The target is a bacterial thioesterase domain-containing protein, or possibly one domain of it: MANDLAVITPYAASLGIAVHGDEDGIPILHVGGEEITEGRPGFYHGGAISGLLETAGYAALRVALDAEGRKVQIKPINMTVQFLAPAKAAPLYAKARITKLGRRNANIAVECWQDDRERPRATAIMNVLLAESAG

The starting design is an 87-residue minibinder: SKIIGAAVAEDKDGNGKYYYYLLLDTGSVFVFGIEKSKEEAKKKAEEVLKEVLKIAKEKGLSISKAIVKEAVKRKVKFFLFSEEELQ

The two are predicted to dock like this:
């Protein structure tokens, strides 16, 4: 597979991730809690939570790179997720912050929350490479 | 950054779905949705471009911030494709 942009793939679409809002042009993403509306209570699985966090990270990074006019490929290095509390099958929001935007790498902090942003359900730290487009 | 295209791409599966998107000079592709005809997708791409440019001008925002504002307004599902899937 030559696709190096995993969060920019159909995986994010399969999770039902959408743009909910923004803060100063930085997107806030969310997934809905359809299982709770279908009558059986449930919780998001760790894979879905991690996917939302990762997608929010890449979205914020793309906006920041575009603001600087940079033509780079984003290549993942790693992501570390801390699962802090269960996330009920209800709307789950995420937003990222670029903690470092270097020439060849970036560090991104992401959090997700439901009713109370000060009580995040999970957080992530993402590290990525920024490579000049093969051209 | 600068928008250099408002474009349409047919789903590679040949299922009659047409994605409409904006292309920036940075190489970024922002897909706004899917239509069942090429003509409607093209119309939608032009509408999105017009609205994004309007937002950027009226609010004094960068193009990328204006794109996010329009995506919020349209409740865009986050569809991203590899460069390979779009060209």
């Amino acid at each position: 597979m030559a696709n190096d942009l995993a969060v920019i793939t159909p995986y994010a679409a399969s999770l039902g991730i959408a743009v909910h809002g923004d803060e100063d042009g930085i997107p806030i993403l969310h997934v809905g809690g359809e299982e709770i509306t279908e009558g059986r209570p449930g919780f998001y699985h760790g894979g879905a939570i991690s996917g939302l966090l990762e997608t929010a990270g890449y979205a914020a990074l793309r906006v920041a790179l575009d603001a600087e006019g940079r033509k780079v490929q984003i290549k993942p290095i790693n992501m570390t997720v801390q699962f802090l509390a269960p996330a009920k099958a209800a709307p789950l929001y995420a937003k990222a912050r670029i903690t470092k935007l270097g020439r060849r790498n970036a560090n991104i902090a992401v959090e997700c929350w439901q009713d109370d942003r000060e009580r995040p359900r999970a957080t992530a730290i993402m590290n990525v490479l920024l490579a000049e487009s093969a051209g | 950054s600068k928008i250099i295209g408002a474009a349409v791409a047919e789903d590679k599966d040949g299922n009659g779905k047409y994605y409409y998107y904006l292309l920036l000079d940075t190489g970024s592709v922002f897909v706004f949705g899917i239509e069942k005809s090429k003509e409607e997708a093209k119309k939608k791409a032009e509408e999105v471009l017009k609205e994004v440019l309007k937002i950027a001008k009226e609010k004094g925002l960068s193009i990328s911030k204006a794109i996010v504002k329009e995506a919020v307004k349209r409740k865009v599902k986050f569809f991203l494709f590899s460069e390979e899937e779009l060209q």

The site includes a hydrophobic patch (target Val19, Leu29 and Ala59), exposed backbone and several charged side chains. Initially, binder Phe78 covers the patch, the binder's second helix lies against target Asp22 and Asp24, and binder Thr26 and Ser28 hydrogen-bond to target Asp66. Every structure and binding outcome here is computed, not measured. Below, target residues are labelled as such, and all others are the binder's. Each design is built from and compared with the reference, meaning the best design so far.

Ser1→Lys with Lys77→Met is predicted to be very damaging. Ser1 hydrogen-bonds to the backbone of target Asp66, whereas lysine rests against target Ala67. Loop position 77 only grazes the target either way. The binder shifts and Phe78 loses its backbone bond to target Ile17, which may contribute, though either substitution could be responsible.

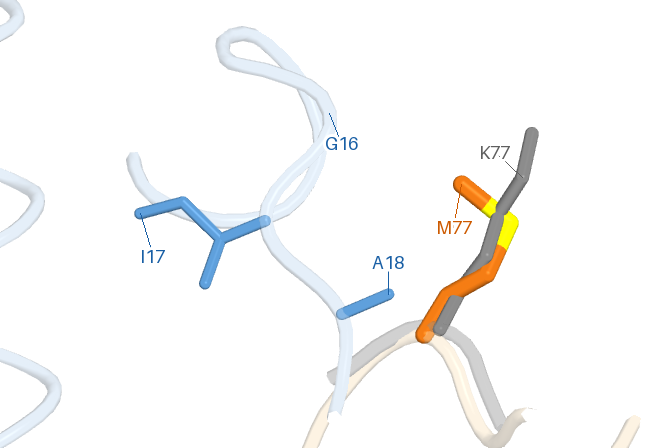
Lys77→Met, with the old side chain gray, the new one orange, and target Gly16, Ile17 and Ala18 blue. Dashes in these pictures mark polar contacts in a single prediction; the discussion ignores those that don't recur across predictions.

Lys65→Gln with Val76→Gly gives lower predicted affinity. In the second helix, Lys65 forms a salt bridge with target Asp24, while neutral glutamine finds no lasting partner. Gly76 keeps the loop's backbone bond to target Val19. The binder moves, and both the lost charge and glycine's flexibility are plausible causes.

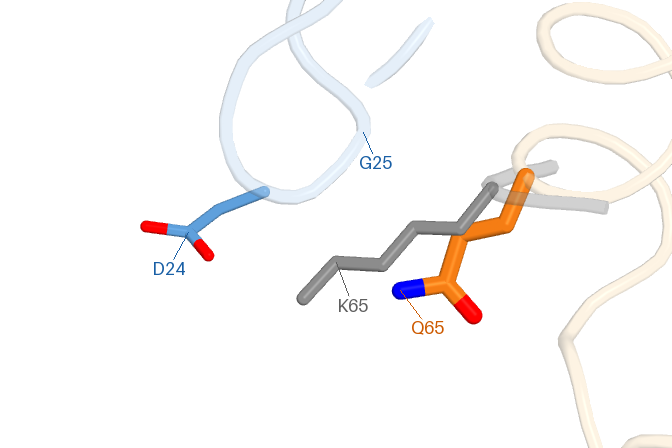
Lys65→Gln beside target Asp24 and Gly25.

Phe78→Ser with Phe81→Ile is predicted to be tolerated, with no gain to carry forward. Position 78 gives up the hydrophobic patch and its backbone bond to target Ile17, meeting target Ile8 instead. Position 81, in the fourth strand, has little contact to lose. The binder repositions, which may compensate for the missing ring at 78.

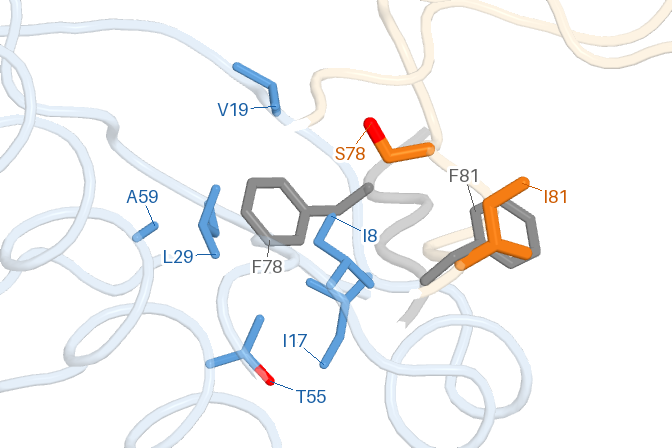
Phe78→Ser and Phe81→Ile with target Ile8, Ile17, Val19, Leu29, Thr55 and Ala59.

Ile34→Glu makes a better predicted binder and becomes the reference. Neither side chain at this third-strand position holds a steady contact with the target. The binder settles differently and Lys77 now lies against target Ala18, so the benefit appears indirect.

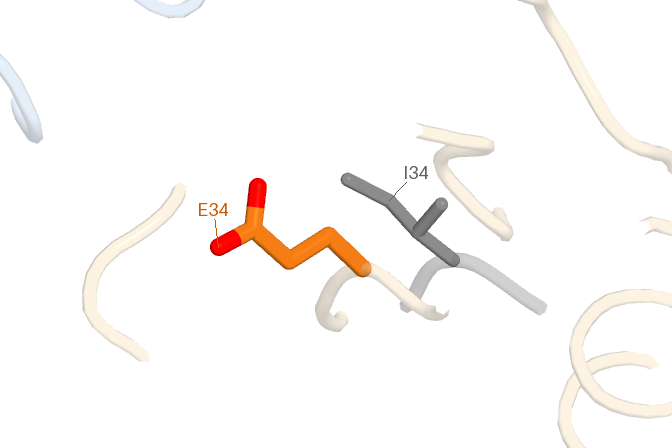
Ile34→Glu, with no target residue near enough to draw.

Leu23→Tyr with Val68→Tyr is expected to hurt badly, and the binder can no longer be placed reliably. Val68 normally fits against target Asp22, Gly25 and Pro27, where tyrosine may be too bulky. Leu23, in the second strand, lacks a stable target contact, but enlarging it could disturb the binder's fold.

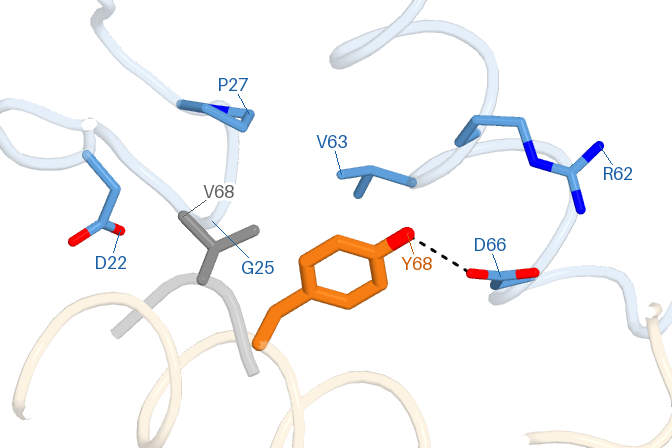
Val68→Tyr among target Asp22, Gly25, Pro27, Arg62, Val63 and Asp66.

Lys12→Trp with Lys38→Thr is predicted to be advantageous, and both are kept. Lys12 touches target Val7 and hydrogen-bonds to target Thr9. Tryptophan instead lies against that threonine, and its backbone bonds to that of target Ile8. Glu10 also gains a backbone bond there, and both Glu10 and Tyr18 meet target Leu5. Position 38, in the first helix, stays peripheral, so closer pairing with the target's N-terminal loop is the likely benefit, although neither substitution is tested alone.

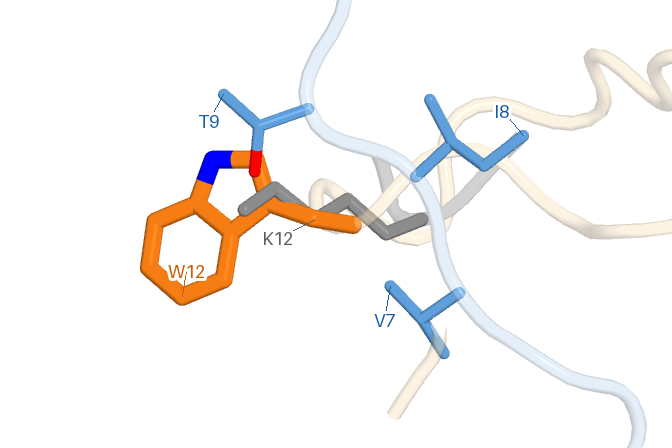
Lys12→Trp alongside target Val7, Ile8 and Thr9.

With Glu83→Ile and Glu85→Arg, predicted affinity is much lower. Isoleucine cannot maintain Glu83's salt bridge to target Lys71, and position 85 loses its faint contact with target Val7 and Ile8. The binder shifts, costing Ala9 and Glu10 their packing against the target's N-terminal loop. The acidic tail may help orient the binder.

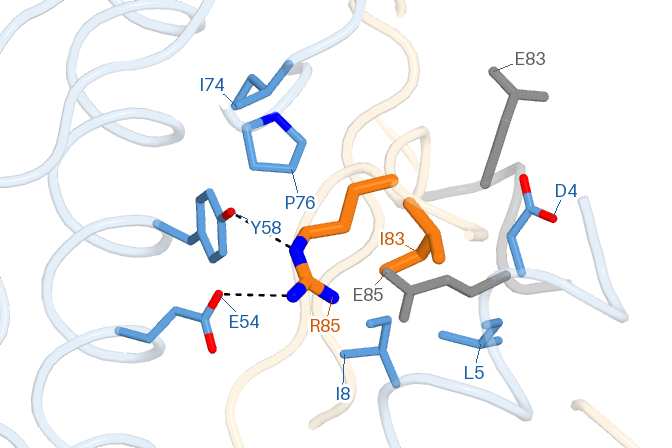
Glu83→Ile and Glu85→Arg, with the old binder overlaid on the new pose, near target residues including Leu5, Ile8, Glu54 and Tyr58.

Ala71→Leu with Glu85→Asp is expected to help, and this pair joins the reference. Helix position 71 still contacts target Val19, now with a larger hydrophobic side chain that may fill the space better. Asp85 keeps the negative charge and remains marginal to the interface. Thr26 also gains a backbone hydrogen bond to target Arg62. The credit cannot be divided between the substitutions.

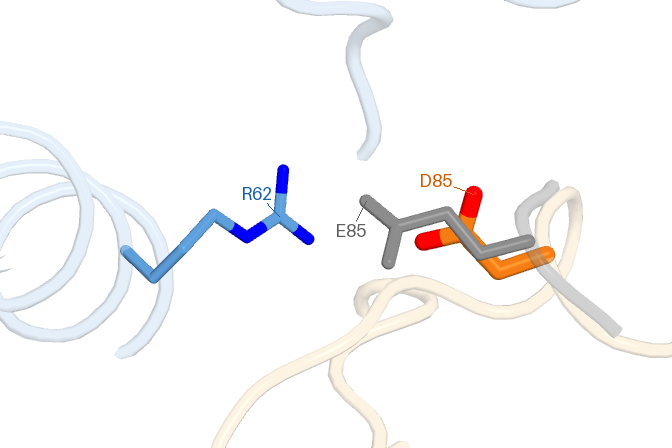
Glu85→Asp, shown with target Arg62.

Glu10→Phe with Lys69→Tyr yields a far poorer predicted binder, with no dependable model of the complex. In the reference, first-strand Glu10 touches target Leu5 and pairs with the backbone of target Ala6 and Ile8, while Lys69 forms a salt bridge with target Asp22. Tyrosine removes that positive charge, and phenylalanine might upset the backbone pairing.

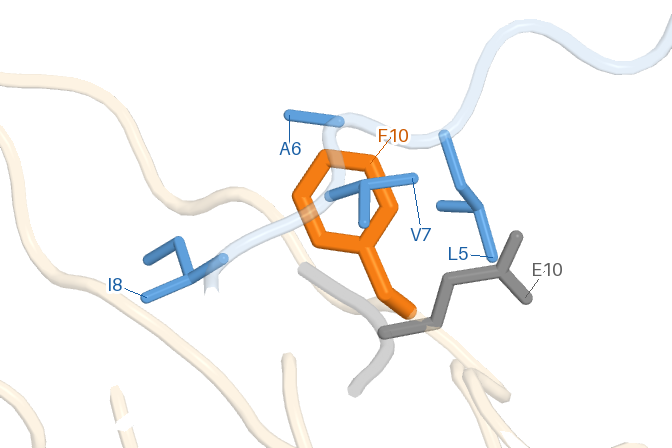
Glu10→Phe, overlaid on the earlier design's pose, beside target Leu5, Ala6, Val7 and Ile8.

Phe79→Gln is predicted to be highly damaging. In the current reference this loop sits differently than at the start, with Phe79 rather than Phe78 covering target Val19, Leu29 and Ala59. Polar glutamine leaves that patch and only brushes target Ala13. Phe78 moves onto target Val19, apparently without making up for the lost hydrophobic burial.

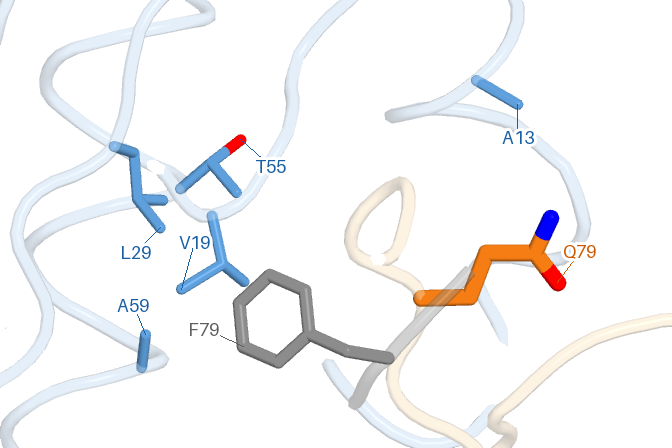
Phe79→Gln with target Ala13, Val19, Leu29, Thr55 and Ala59.

Gln87→Met leaves predicted affinity about the same and is not kept. The terminal residue bonds to the backbone of target Val7 through its own backbone in both cases. Methionine adds some packing against that valine, which seems to count for little at the chain's end.

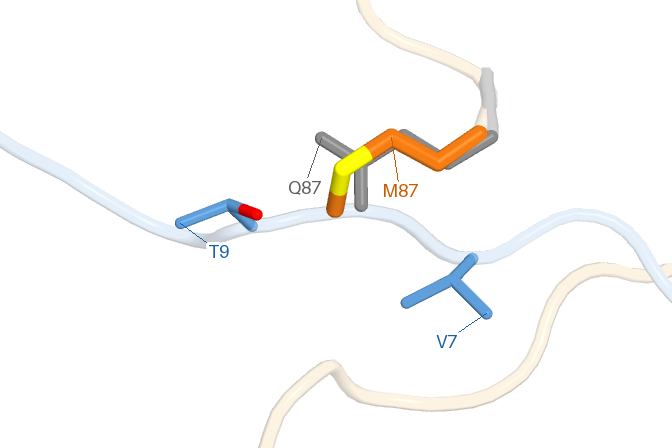
Gln87→Met next to target Val7 and Thr9.

Val76→Glu sharply lowers predicted affinity. The backbone bond to target Val19 disappears, leaving only a glancing contact with target Ala18, and Thr26 and Ser28 lose their hydrogen bonds to target Arg62. Since glycine preserved the backbone bond earlier, the trouble may be a charge beside the hydrophobic patch more than the absence of valine.

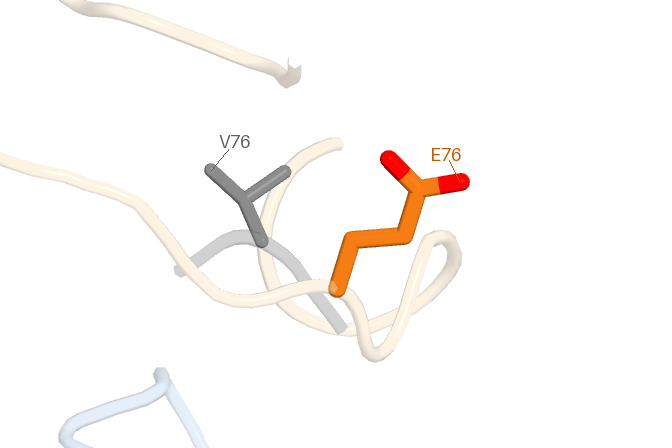
Val76→Glu, with no target residue within drawing distance.

Thr38→Asn with Lys77→Ala is expected to hurt considerably. Thr38 only skims target Leu5, and Lys77 lightly touches the region around target Ile17 and Ala18, so their direct contacts explain little. The binder does shift, however, and Ala9's packing and Glu10's backbone bond to target Ala6 are lost.

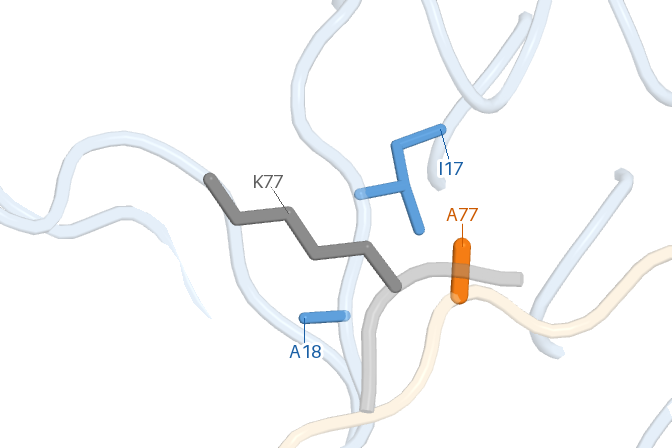
Lys77→Ala near target Ile17 and Ala18.

Lys65→Leu with Phe81→Glu makes a much poorer predicted binder, whose position on the target is uncertain. Leucine cannot form the salt bridge to target Asp24. Phe81 by now nestles against target Ile8, Thr9 and Pro10, a largely nonpolar surface that probably suits a carboxylate poorly.

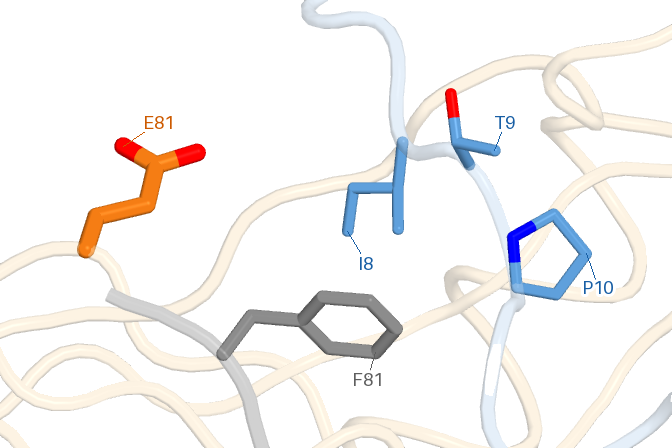
Phe81→Glu, overlaid on the earlier design's pose, with target Ile8, Thr9 and Pro10.

For Phe78→Tyr with Leu80→Arg, predicted affinity falls steeply. Position 78 moves from target Pro10 and Ala13 to the hydrophobic patch, bonding to the backbone of target Ile17. Position 80 leaves target Ala59 and Arg62 to lie against target Tyr58 and form a salt bridge with target Glu54, while Thr26 loses its bond to target Arg62. The new contacts look reasonable but seem to be worth less than the arrangement they displace.

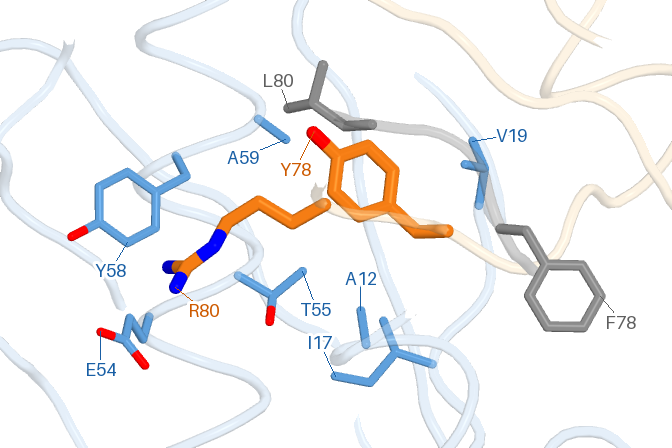
Phe78→Tyr and Leu80→Arg among target Ala12, Ile17, Val19, Glu54, Thr55, Tyr58 and Ala59.

Phe81→Ile, this time alone, is predicted to be very damaging. The ring spans target Ile8, Thr9 and Pro10, whereas isoleucine scarcely reaches that stretch. Phe78 rearranges and Phe79 loses target Ala59. The same substitution was tolerated alongside Phe78→Ser when Phe81 was hardly engaged, which suggests its cost depends on how the binder sits.

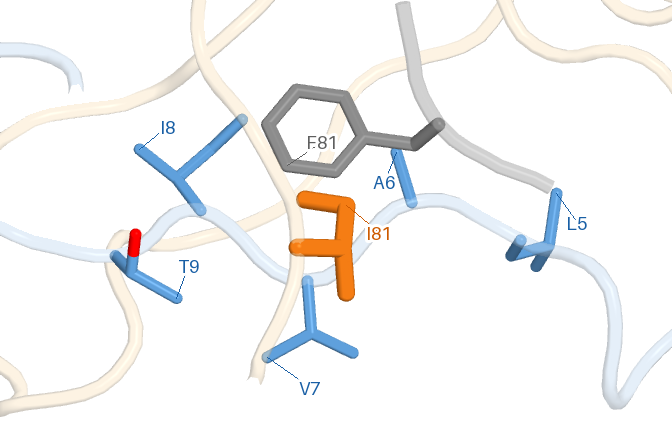
Phe81→Ile, with the old binder overlaid on the new pose, beside target Leu5 through Thr9.

Lys77→Trp with Glu84→Thr is expected to hurt severely, and no convincing bound arrangement emerges. Glu84 rests against target Gln73 and hydrogen-bonds to it, which the shorter threonine may not manage. Lys77 makes little contact, but tryptophan could reshape the loop leading into Phe78 and Phe79.

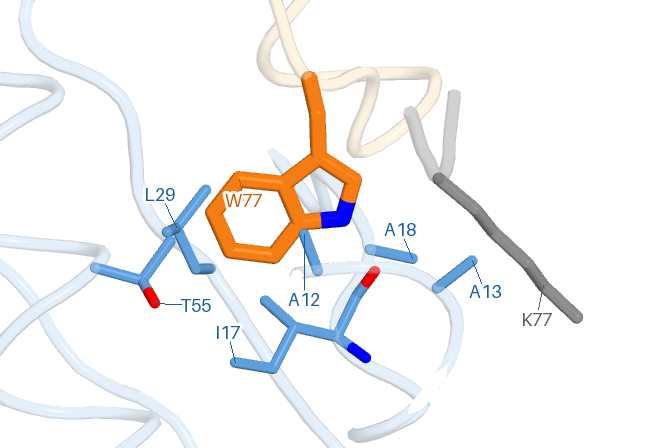
Lys77→Trp, overlaid on the earlier design's pose, with target Ala12, Ala13, Ile17, Ala18, Leu29 and Thr55.

Glu10→Asp with Ser28→Thr gives much lower predicted affinity, although both changes are conservative. Asp10 loses Glu10's packing and backbone bonds along the target's N-terminal loop, and Ala9 and Trp12 also lose contacts there as the binder shifts. Thr28 touches target Arg62 and Asp66 but hydrogen-bonds only to the aspartate, whereas serine bonds to both. Side-chain length or branching may matter at either position.

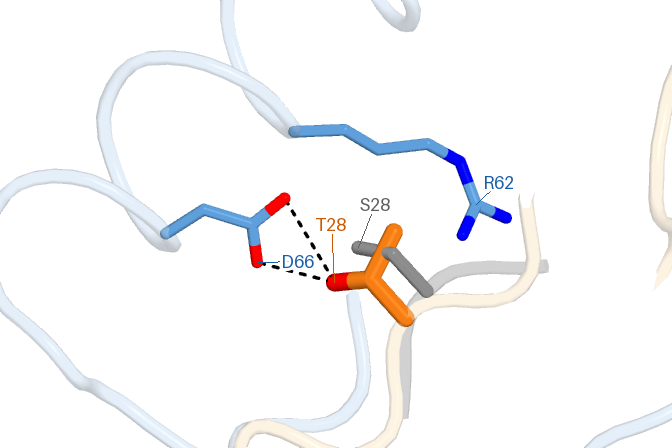
Ser28→Thr facing target Arg62 and Asp66.

The best design overall carries Lys12→Trp, Ile34→Glu, Lys38→Thr, Ala71→Leu and Glu85→Asp, and is a far better predicted binder than the start: SKIIGAAVAEDWDGNGKYYYYLLLDTGSVFVFGEEKSTEEAKKKAEEVLKEVLKIAKEKGLSISKAIVKELVKRKVKFFLFSEEDLQ

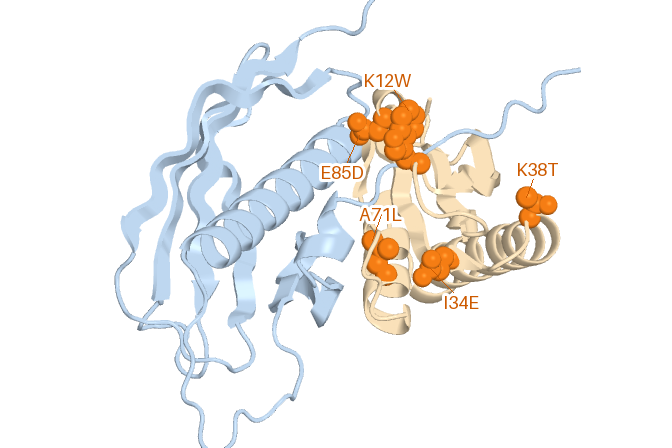
The whole final complex, with the target pale blue, the binder pale orange and the side chains that differ from the start as orange spheres.

For this target, the predictions favor a hydrophobic center flanked by backbone pairing. The clearest side-chain evidence supports aromatic Phe79 over target Val19, Leu29 and Ala59, aromatic Phe81 against target Ile8 to Pro10, and uncharged Val76 where the backbone bonds to target Val19. Leu71 and Leu80 extend the nonpolar surface, while Glu10 and Trp12 pair with the target's N-terminal loop. Glutamate is also favored over isoleucine at position 34, outside the direct contacts.

Around the edge, where the evidence comes from paired substitutions, the predictions favor complementary charges and compact side chains: Lys65 and Lys69 opposite target Asp24 and Asp22, Glu83 and Glu84 toward target Lys71 and Gln73, Ser28 between target Arg62 and Asp66, and valine at 68. They argue against making 79 polar, shrinking 81, putting an acid at 76 or removing those salt bridges. Lys77 deserves caution too, since every design replacing it is predicted to bind much more weakly, though each also carries another substitution.